# Fitting a nanobody to a Sulfitobacter HPt domain

The nanobody covers a mostly helical surface of an HPt domain-containing protein from Sulfitobacter, where acidic side chains lie beside a hydrophobic patch of tryptophan, isoleucine and valine. All structures and binding changes here are computed, not measured.

Target sequence: MKRFTYELPGMSEIRTRFIDLLAERRERIASHTVAAWDAKNPADIKTNLAAAQATLHQIAGTAGSLGFGPLGDTARACEIRIIKHLEENDTTSLTCPGDLIVELDDFVAQCRTVSLPN

Starting nanobody: EVQLLESGGGLVQPGGSLRLSCAASGRTSSLNSMGWFRQAPGKGREFVATIILDDGRTYYGDSVKGRFTISRDNSKNTAYLQMNSLRAEDTAVYYCAAHDPRRTGYTEYGPAYYWGQGTQVTVSS

Co-folded model of the target and the binder:
Amino acid sequence: MKRFTYELPGMSEIRTRFIDLLAERRERIASHTVAAWDAKNPADIKTNLAAAQATLHQIAGTAGSLGFGPLGDTARACEIRIIKHLEENDTTSLTCPGDLIVELDDFVAQCRTVSLPN
Amino acid sequence: EVQLLESGGGLVQPGGSLRLSCAASGRTSSLNSMGWFRQAPGKGREFVATIILDDGRTYYGDSVKGRFTISRDNSKNTAYLQMNSLRAEDTAVYYCAAHDPRRTGYTEYGPAYYWGQGTQVTVSS
Repeated sequence: MKRFTYELPGMSEIRTRFIDLLAERRERIASHTVAAWDAKNPADIKTNLAAAQATLHQIAGTAGSLGFGPLGDTARACEIRIIKHLEENDTTSLTCPGDLIVELDDFVAQCRTVSLPN
Repeated sequence: EVQLLESGGGLVQPGGSLRLSCAASGRTSSLNSMGWFRQAPGKGREFVATIILDDGRTYYGDSVKGRFTISRDNSKNTAYLQMNSLRAEDTAVYYCAAHDPRRTGYTEYGPAYYWGQGTQVTVSS
């Protein structure tokens, strides 16, 4: 008697594509995180945090529907923290908070646990 | 599970120094970062410092930059906080925090960290 393994058509490919995109997106977030921390002026801080926020938005928008709910929730929390920080500070006085950068690094580490199959 | 043991707290005069240690035990191989938060009476927890364990990058709260230095000894699964030029406003319970990226959840302090029990630092004449 043969056993059938059921998987929706194309779902394995869609999840694989998400993981491939996540690898690129997590490295983009990591790069912008470092650049924001090392930035010499507030405009560069803003540019890099905004780029990280946009990438987080892409992850948050798709992760839950593909079975990566906790990752998507964390991405949205990080996105909201960046938005709040940028709204509460004029560009001329904008700083890069150490705890925000740690949270972004922690999120990138979380992405690496999802993207590396055993 | 991960357990964190802080040590090195105590009473010190303004301008003095202390070194805190946080030793991690249990399933430590997946930890991404270790660091400290502090809580003074009647205040919320404040970020102090974090070190990223695999590459040694460090991050500090604005109130401690230039005075505190975080470091690690990965062979002992231990992080250290060197606190110099201590001020009365540094008086707080210092909590070690460790991040395991496989642990899910998000709190008002960021990811769901493992927490130590805290060690008291008192800066007083």

Numbering is sequential along each chain, without an antibody scheme. Residues belong to the binder unless marked as the target's. Each mutant is made from and compared with the running best, initially the starting nanobody.

## 1. Y59F/Y106L

Which way does Y59F/Y106L move predicted binding?

Prediction: Sharply downward. In the starting design, CDR2's Tyr59 rests against target Trp37, Ile101 and Val102 and hydrogen-bonds to target Asp105, while CDR3's Tyr106 bonds to target Glu103. Removing both hydroxyls may cost these bonds, but the mutant has no reliable pose to inspect.

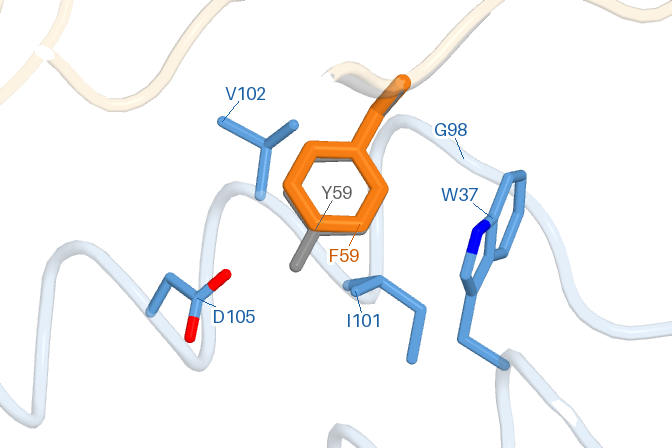
Y59F near target Trp37, Val102 and Asp105, with the old side chain gray, the new one orange and target residues blue. Each close-up shows one of several predicted models, with close polar atoms joined by dashes; the discussion ignores those that don't recur across predictions.

## 2. Y59K/R102Y

Does Y59K/R102Y retain less predicted affinity than the running best?

Prediction: Yes, far less. Lysine puts a charge where Tyr59 meets the hydrophobic patch, and tyrosine replaces the CDR3 arginine touching target Thr113. Either could explain why the mutant cannot be placed with confidence.

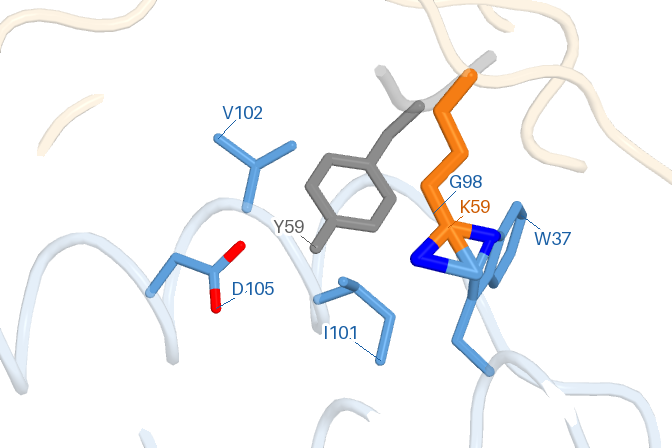
Y59K beside target Trp37, Ile101 and Val102.

## 3. T50L/P101V

Would T50L/P101V disrupt modelled binding?

Prediction: Yes, severely. CDR2's Thr50 sits against target Val102, and CDR3's Pro101 against target Ala109, Gln110 and Thr113. Leucine may crowd the first site and valine may loosen the loop, though the mutant's placement is uncertain.

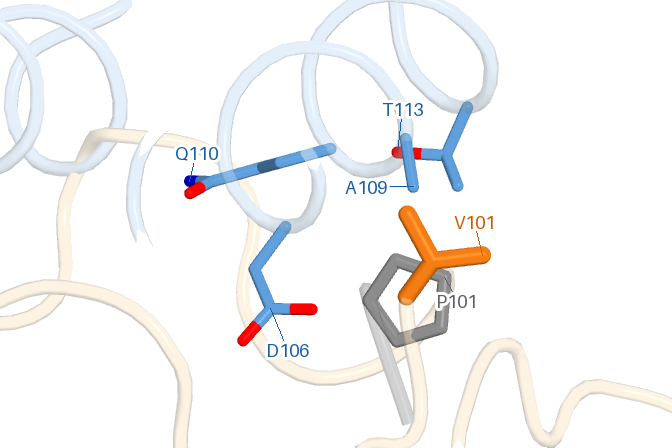
P101V overlaid on the earlier pose, near target Ala109, Gln110 and Thr113.

## 4. Y59M/Y109D

Is Y59M/Y109D expected to lose affinity?

Prediction: Yes, a great deal. Methionine is hydrophobic but lacks Tyr59's ring and hydroxyl. CDR3's Tyr109 only grazes target Glu103, which an aspartate might repel. No dependable pose emerges to check either idea.

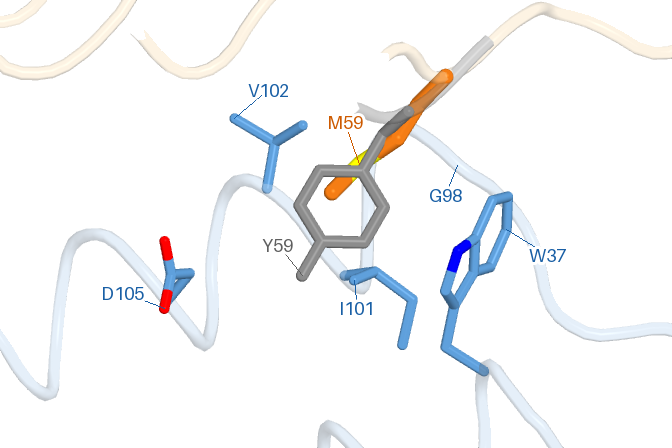
Y59M beside target Trp37, Val102 and Asp105.

## 5. T50E/Y59W

How does T50E/Y59W affect modelled recognition of the target?

Prediction: Recognition suffers badly. Glutamate brings charge to Thr50's contact with target Val102, and tryptophan may be too large for Tyr59's place on the hydrophobic patch. The mutant finds no convincing fit.

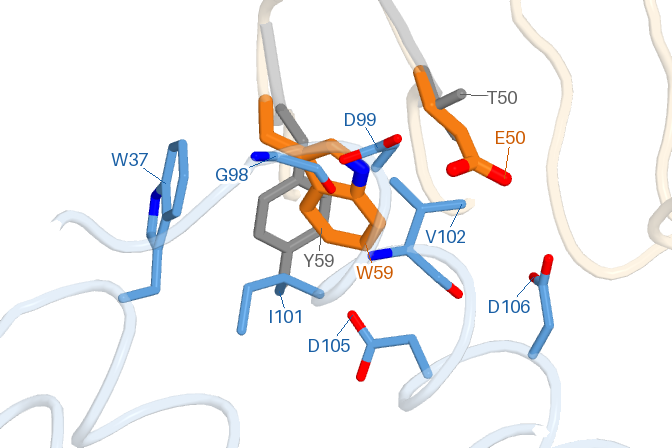
T50E/Y59W overlaid on the earlier pose, near target Trp37 and Val102.

## 6. S33A/T50N

Would you keep S33A/T50N or drop it?

Prediction: Drop it; computed binding falls steeply. Alanine lacks the hydroxyl of CDR1's Ser33, which hydrogen-bonds to target Asp106. Asparagine offers target Val102 a more polar neighbour than Thr50. Either may matter, but the new arrangement is unresolved.

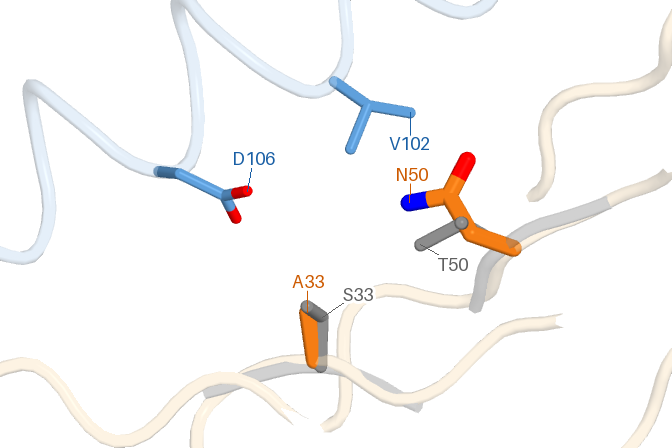
S33A/T50N overlaid on the earlier pose, near target Val102 and Asp106.

## 7. D55G/H99N

In which direction does D55G/H99N shift predicted binding?

Prediction: Upward, and this mutant becomes the running best. CDR3's Asn99 keeps histidine's hydrogen bond and packing with target Asp106, while CDR2 position 55 has no lasting contact before or after.

Nearby, Arg57 moves its salt bridge from target Asp105 to target Asp38. Ile52 settles against target Asp105, and Tyr59 loses its bond there. Removing an acid may suit this acidic surface, and glycine may let CDR2 adjust, but neither mutation is tested alone.

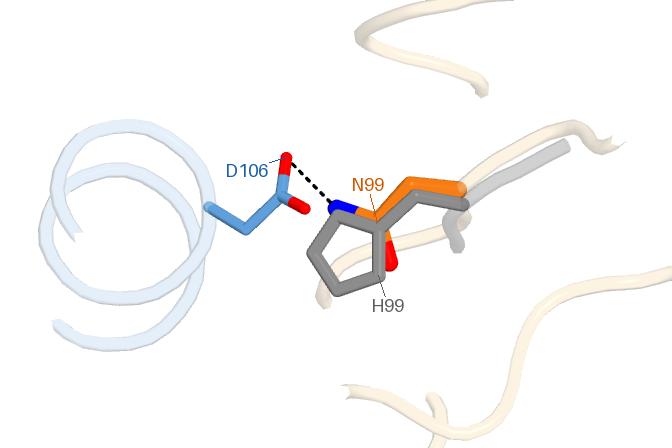
H99N beside target Asp106.

## 8. I52N/P111R

Does I52N/P111R hold less predicted affinity than the running best?

Prediction: Yes, much less. Asn52 trades packing for a hydrogen bond to target Asp105, and CDR3's Arg111 lies against target Asp106 as proline does. Tyr106 loses contact with target Thr74. The new bond may not repay the loss of isoleucine's packing or proline's rigidity.

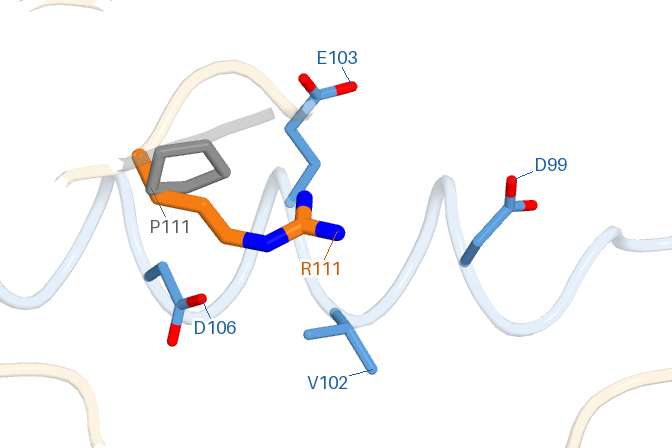
P111R near target Val102, Glu103 and Asp106.

## 9. T107D/A112E

Would T107D/A112E disrupt computed binding?

Prediction: No, it enhances binding and becomes the running best. Neither CDR3 position touches the target steadily, before or after. However, CDR1's Asn32 gains a hydrogen bond to target Asp105 and Pro101 gains packing against target Gln110, suggesting an indirect effect through loop shape.

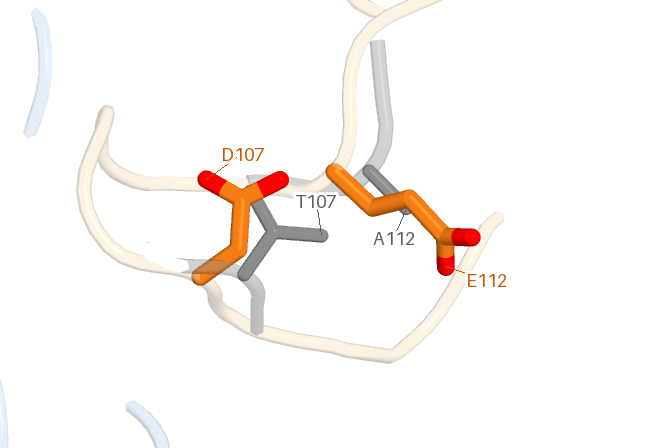
T107D/A112E, with no target residue close enough to draw.

## 10. S33N/G110H

Does S33N/G110H lose predicted affinity?

Prediction: No, it gains affinity and becomes the running best. Asn33 keeps serine's hydrogen bond to target Asp106, while CDR3's His110 gives up glycine's faint contact with target Glu103.

The binder shifts, bringing CDR3's Tyr113 against target Asp106. That aspartate loses its bond with Asn32 and its packing with Asn99, and Pro101 leaves target Gln110. Asparagine's longer reach may favor the new position, though the contacts alone do not explain the gain.

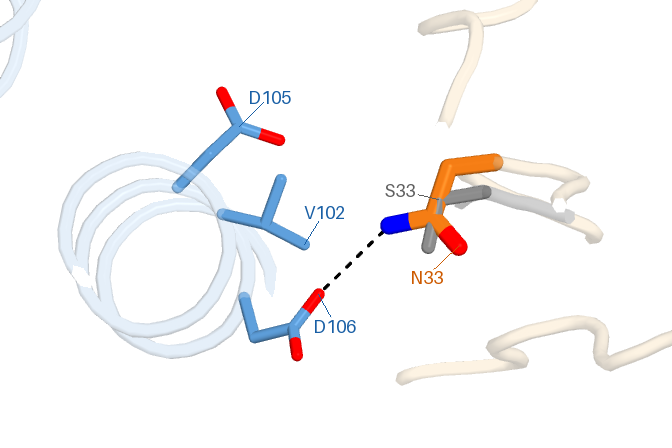
S33N near target Val102, Asp105 and Asp106.

## 11. R57Y/G105A

What does R57Y/G105A do to modelled recognition?

Prediction: Recognition suffers. Tyr57 still touches target Val34, but replaces the salt bridge to target Asp38 with packing and a hydrogen bond. Losing the charge pair is a plausible cause, although Ala105 could constrain CDR3 without touching the target.

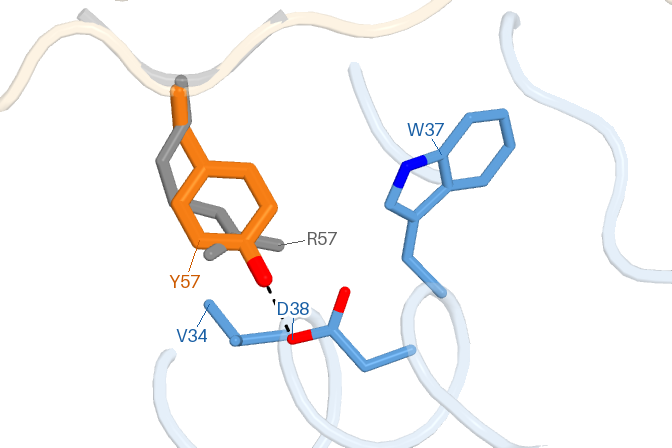
R57Y beside target Val34, Trp37 and Asp38.

## 12. I52Y/T58Y

Is I52Y/T58Y one to keep or drop?

Prediction: Drop it; expected binding is far weaker. Tyr52 still meets target Asp105, and Tyr58, like threonine, only brushes target Trp37. Asn99 gains a bond to target Asp106, but Asn32 loses its contacts with target Asp105 and Ala109. Extra bulk in CDR2 may displace neighbouring CDR1.

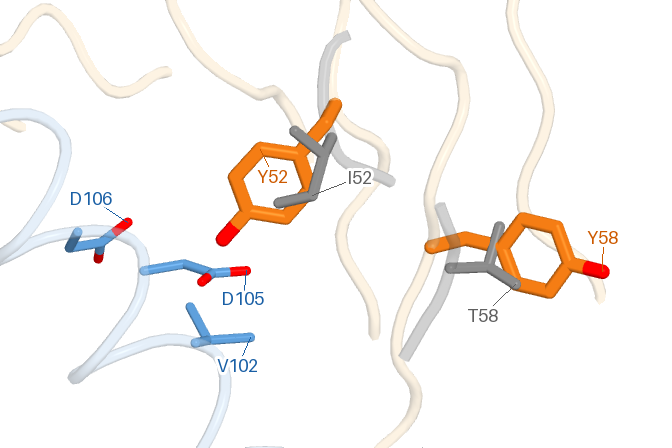
I52Y/T58Y with target Val102, Asp105 and Asp106.

## 13. D107T/H110G

Which way, if any, does D107T/H110G move predicted binding?

Prediction: Neither way appreciably, so the running best stays. Both positions return to their starting residues without steady target contacts, and Tyr113 loses its packing against target Asp106. This tolerance suggests that A112E and S33N matter more than their partners in mutants 9 and 10.

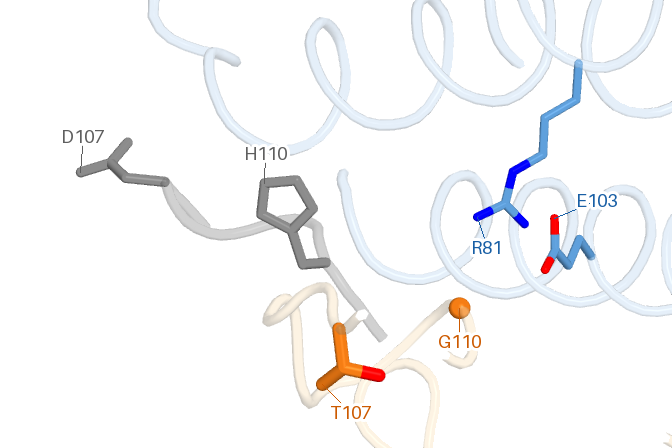
D107T/H110G near target Arg81 and Glu103, with the old binder overlaid on the new pose.

## 14. T58K/Y113L

Does T58K/Y113L retain less computed affinity than the running best?

Prediction: Yes, far less. Tyr113's hydrogen bond and packing with target Asp106 disappear, and the binder shifts so that Leu113 meets target Trp37, Ile101 and Asp105. Lys58 loses threonine's light touch on target Trp37. Tyr113 may help hold the binder in register.

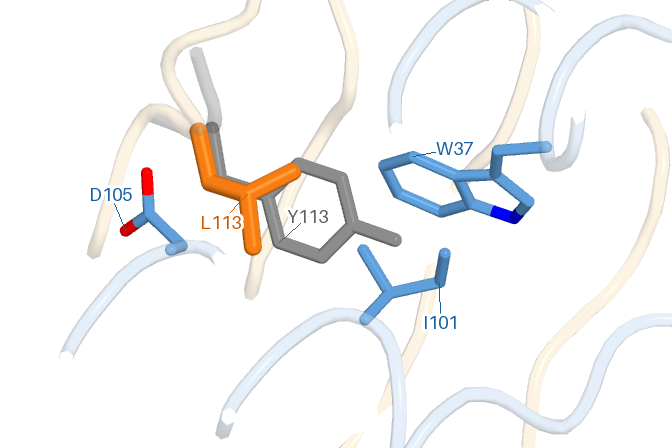
Y113L near target Trp37, Ile101 and Asp105, with the old binder overlaid on the new pose.

## 15. N99P/D107Y

Is N99P/D107Y expected to disrupt binding?

Prediction: Yes, severely. Asn99 only skims target Asp106 in the running best, whereas Pro99 lands on target Trp37 and Asp38 in a different binding orientation. Position 107 still makes no stable contact. Proline's restricted backbone may redirect CDR3.

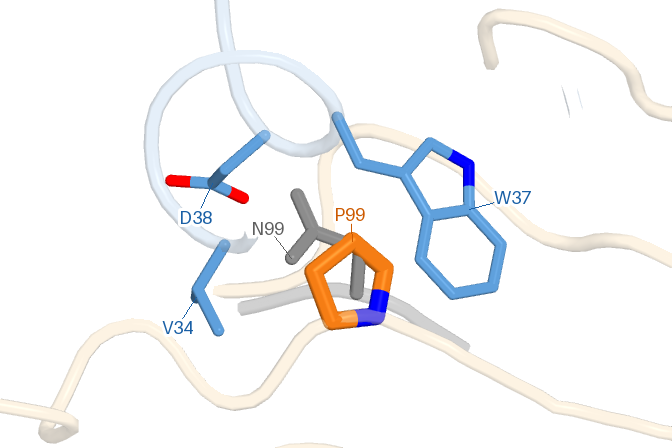
N99P near target Val34, Trp37 and Asp38, with the old binder overlaid on the new pose.

## 16. R102H/H110T

Does R102H/H110T lose modelled affinity?

Prediction: No, affinity is about the same, and the running best stays. His102 rests on target Thr113 as arginine does, so this contact appears not to need arginine's charge. Position 110 remains without a steady partner.

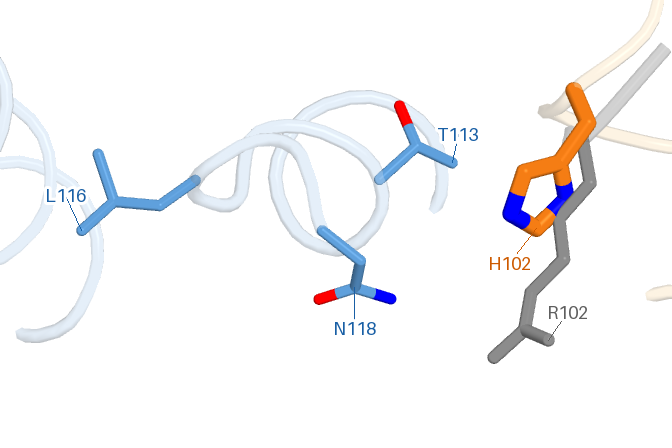
R102H near target Thr113, Leu116 and Asn118.

## 17. R102Y/Y113F

How does R102Y/Y113F change predicted recognition?

Prediction: Recognition suffers greatly. Phenylalanine keeps Tyr113's ring but lacks its hydroxyl, the likely hydrogen-bond donor to target Asp106. Yet R102Y, at the contact with target Thr113, also occurs in the poorly faring mutant 2. Either mutation could contribute, and no trustworthy pose separates them.

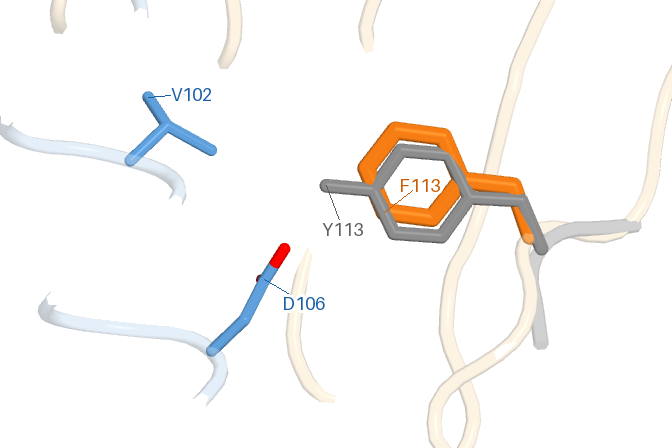
Y113F overlaid on the earlier pose, near target Val102 and Asp106.

## 18. T58Y/D107L

Would you keep or drop T58Y/D107L?

Prediction: Drop it; computed binding weakens. Position 58 still just grazes target Trp37, and position 107 still lacks a lasting contact. The contacts do not explain this loss.

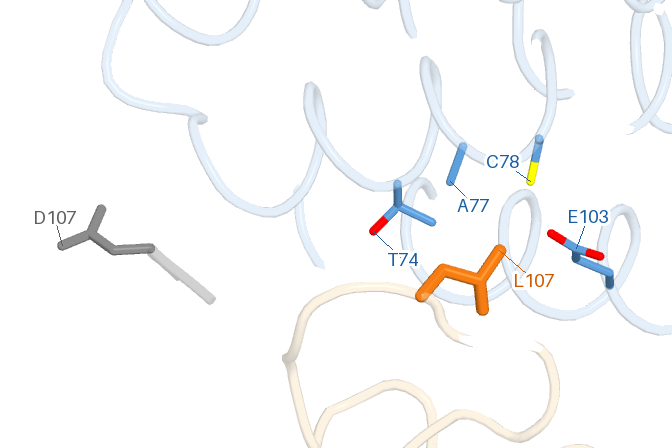
D107L with target Thr74, Ala77 and Glu103, the old binder overlaid on the new pose.

## What this target wants from a binder

The overall best is mutant 10, carrying S33N/D55G/H99N/T107D/G110H/A112E. It is predicted to bind far better than the start, with a confidently modelled interface.

Final nanobody: EVQLLESGGGLVQPGGSLRLSCAASGRTSSLNNMGWFRQAPGKGREFVATIILDGGRTYYGDSVKGRFTISRDNSKNTAYLQMNSLRAEDTAVYYCAANDPRRTGYDEYHPEYYWGQGTQVTVSS

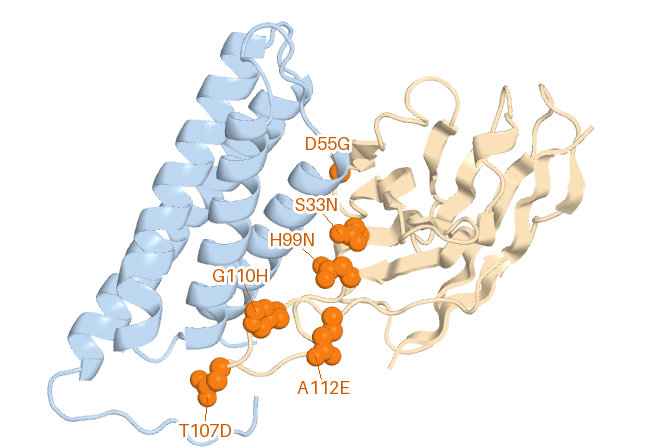
The final complex, with the target pale blue, the binder pale orange and side chains that differ from the start as orange spheres.

The predictions favor neutral hydrogen-bond donors facing the target's central aspartates: Asn32 for target Asp105, and Asn33 and Tyr113 for target Asp106. At target Asp38, they favor the positive charge of Arg57.

Across the hydrophobic patch, they favor the rings of Tyr59 and framework Phe47, the latter never mutated, with small Thr50 against target Val102. Ile52 supplies packing at target Asp105, and Pro101 at target Ala109 and Thr113. Position 102 appears to accept arginine or histidine, and position 110 is tolerant. Gly55, Asn99 and Glu112 accompany predicted gains despite little direct contact in the final complex.

Because mutations come in pairs, individual preferences remain inferences. Within that limit, the predictions favor leaving Thr50, Ile52, Thr58, Tyr59 and Tyr113 alone, keeping Pro101 and Pro111, and avoiding proline at 99 or tyrosine at 102.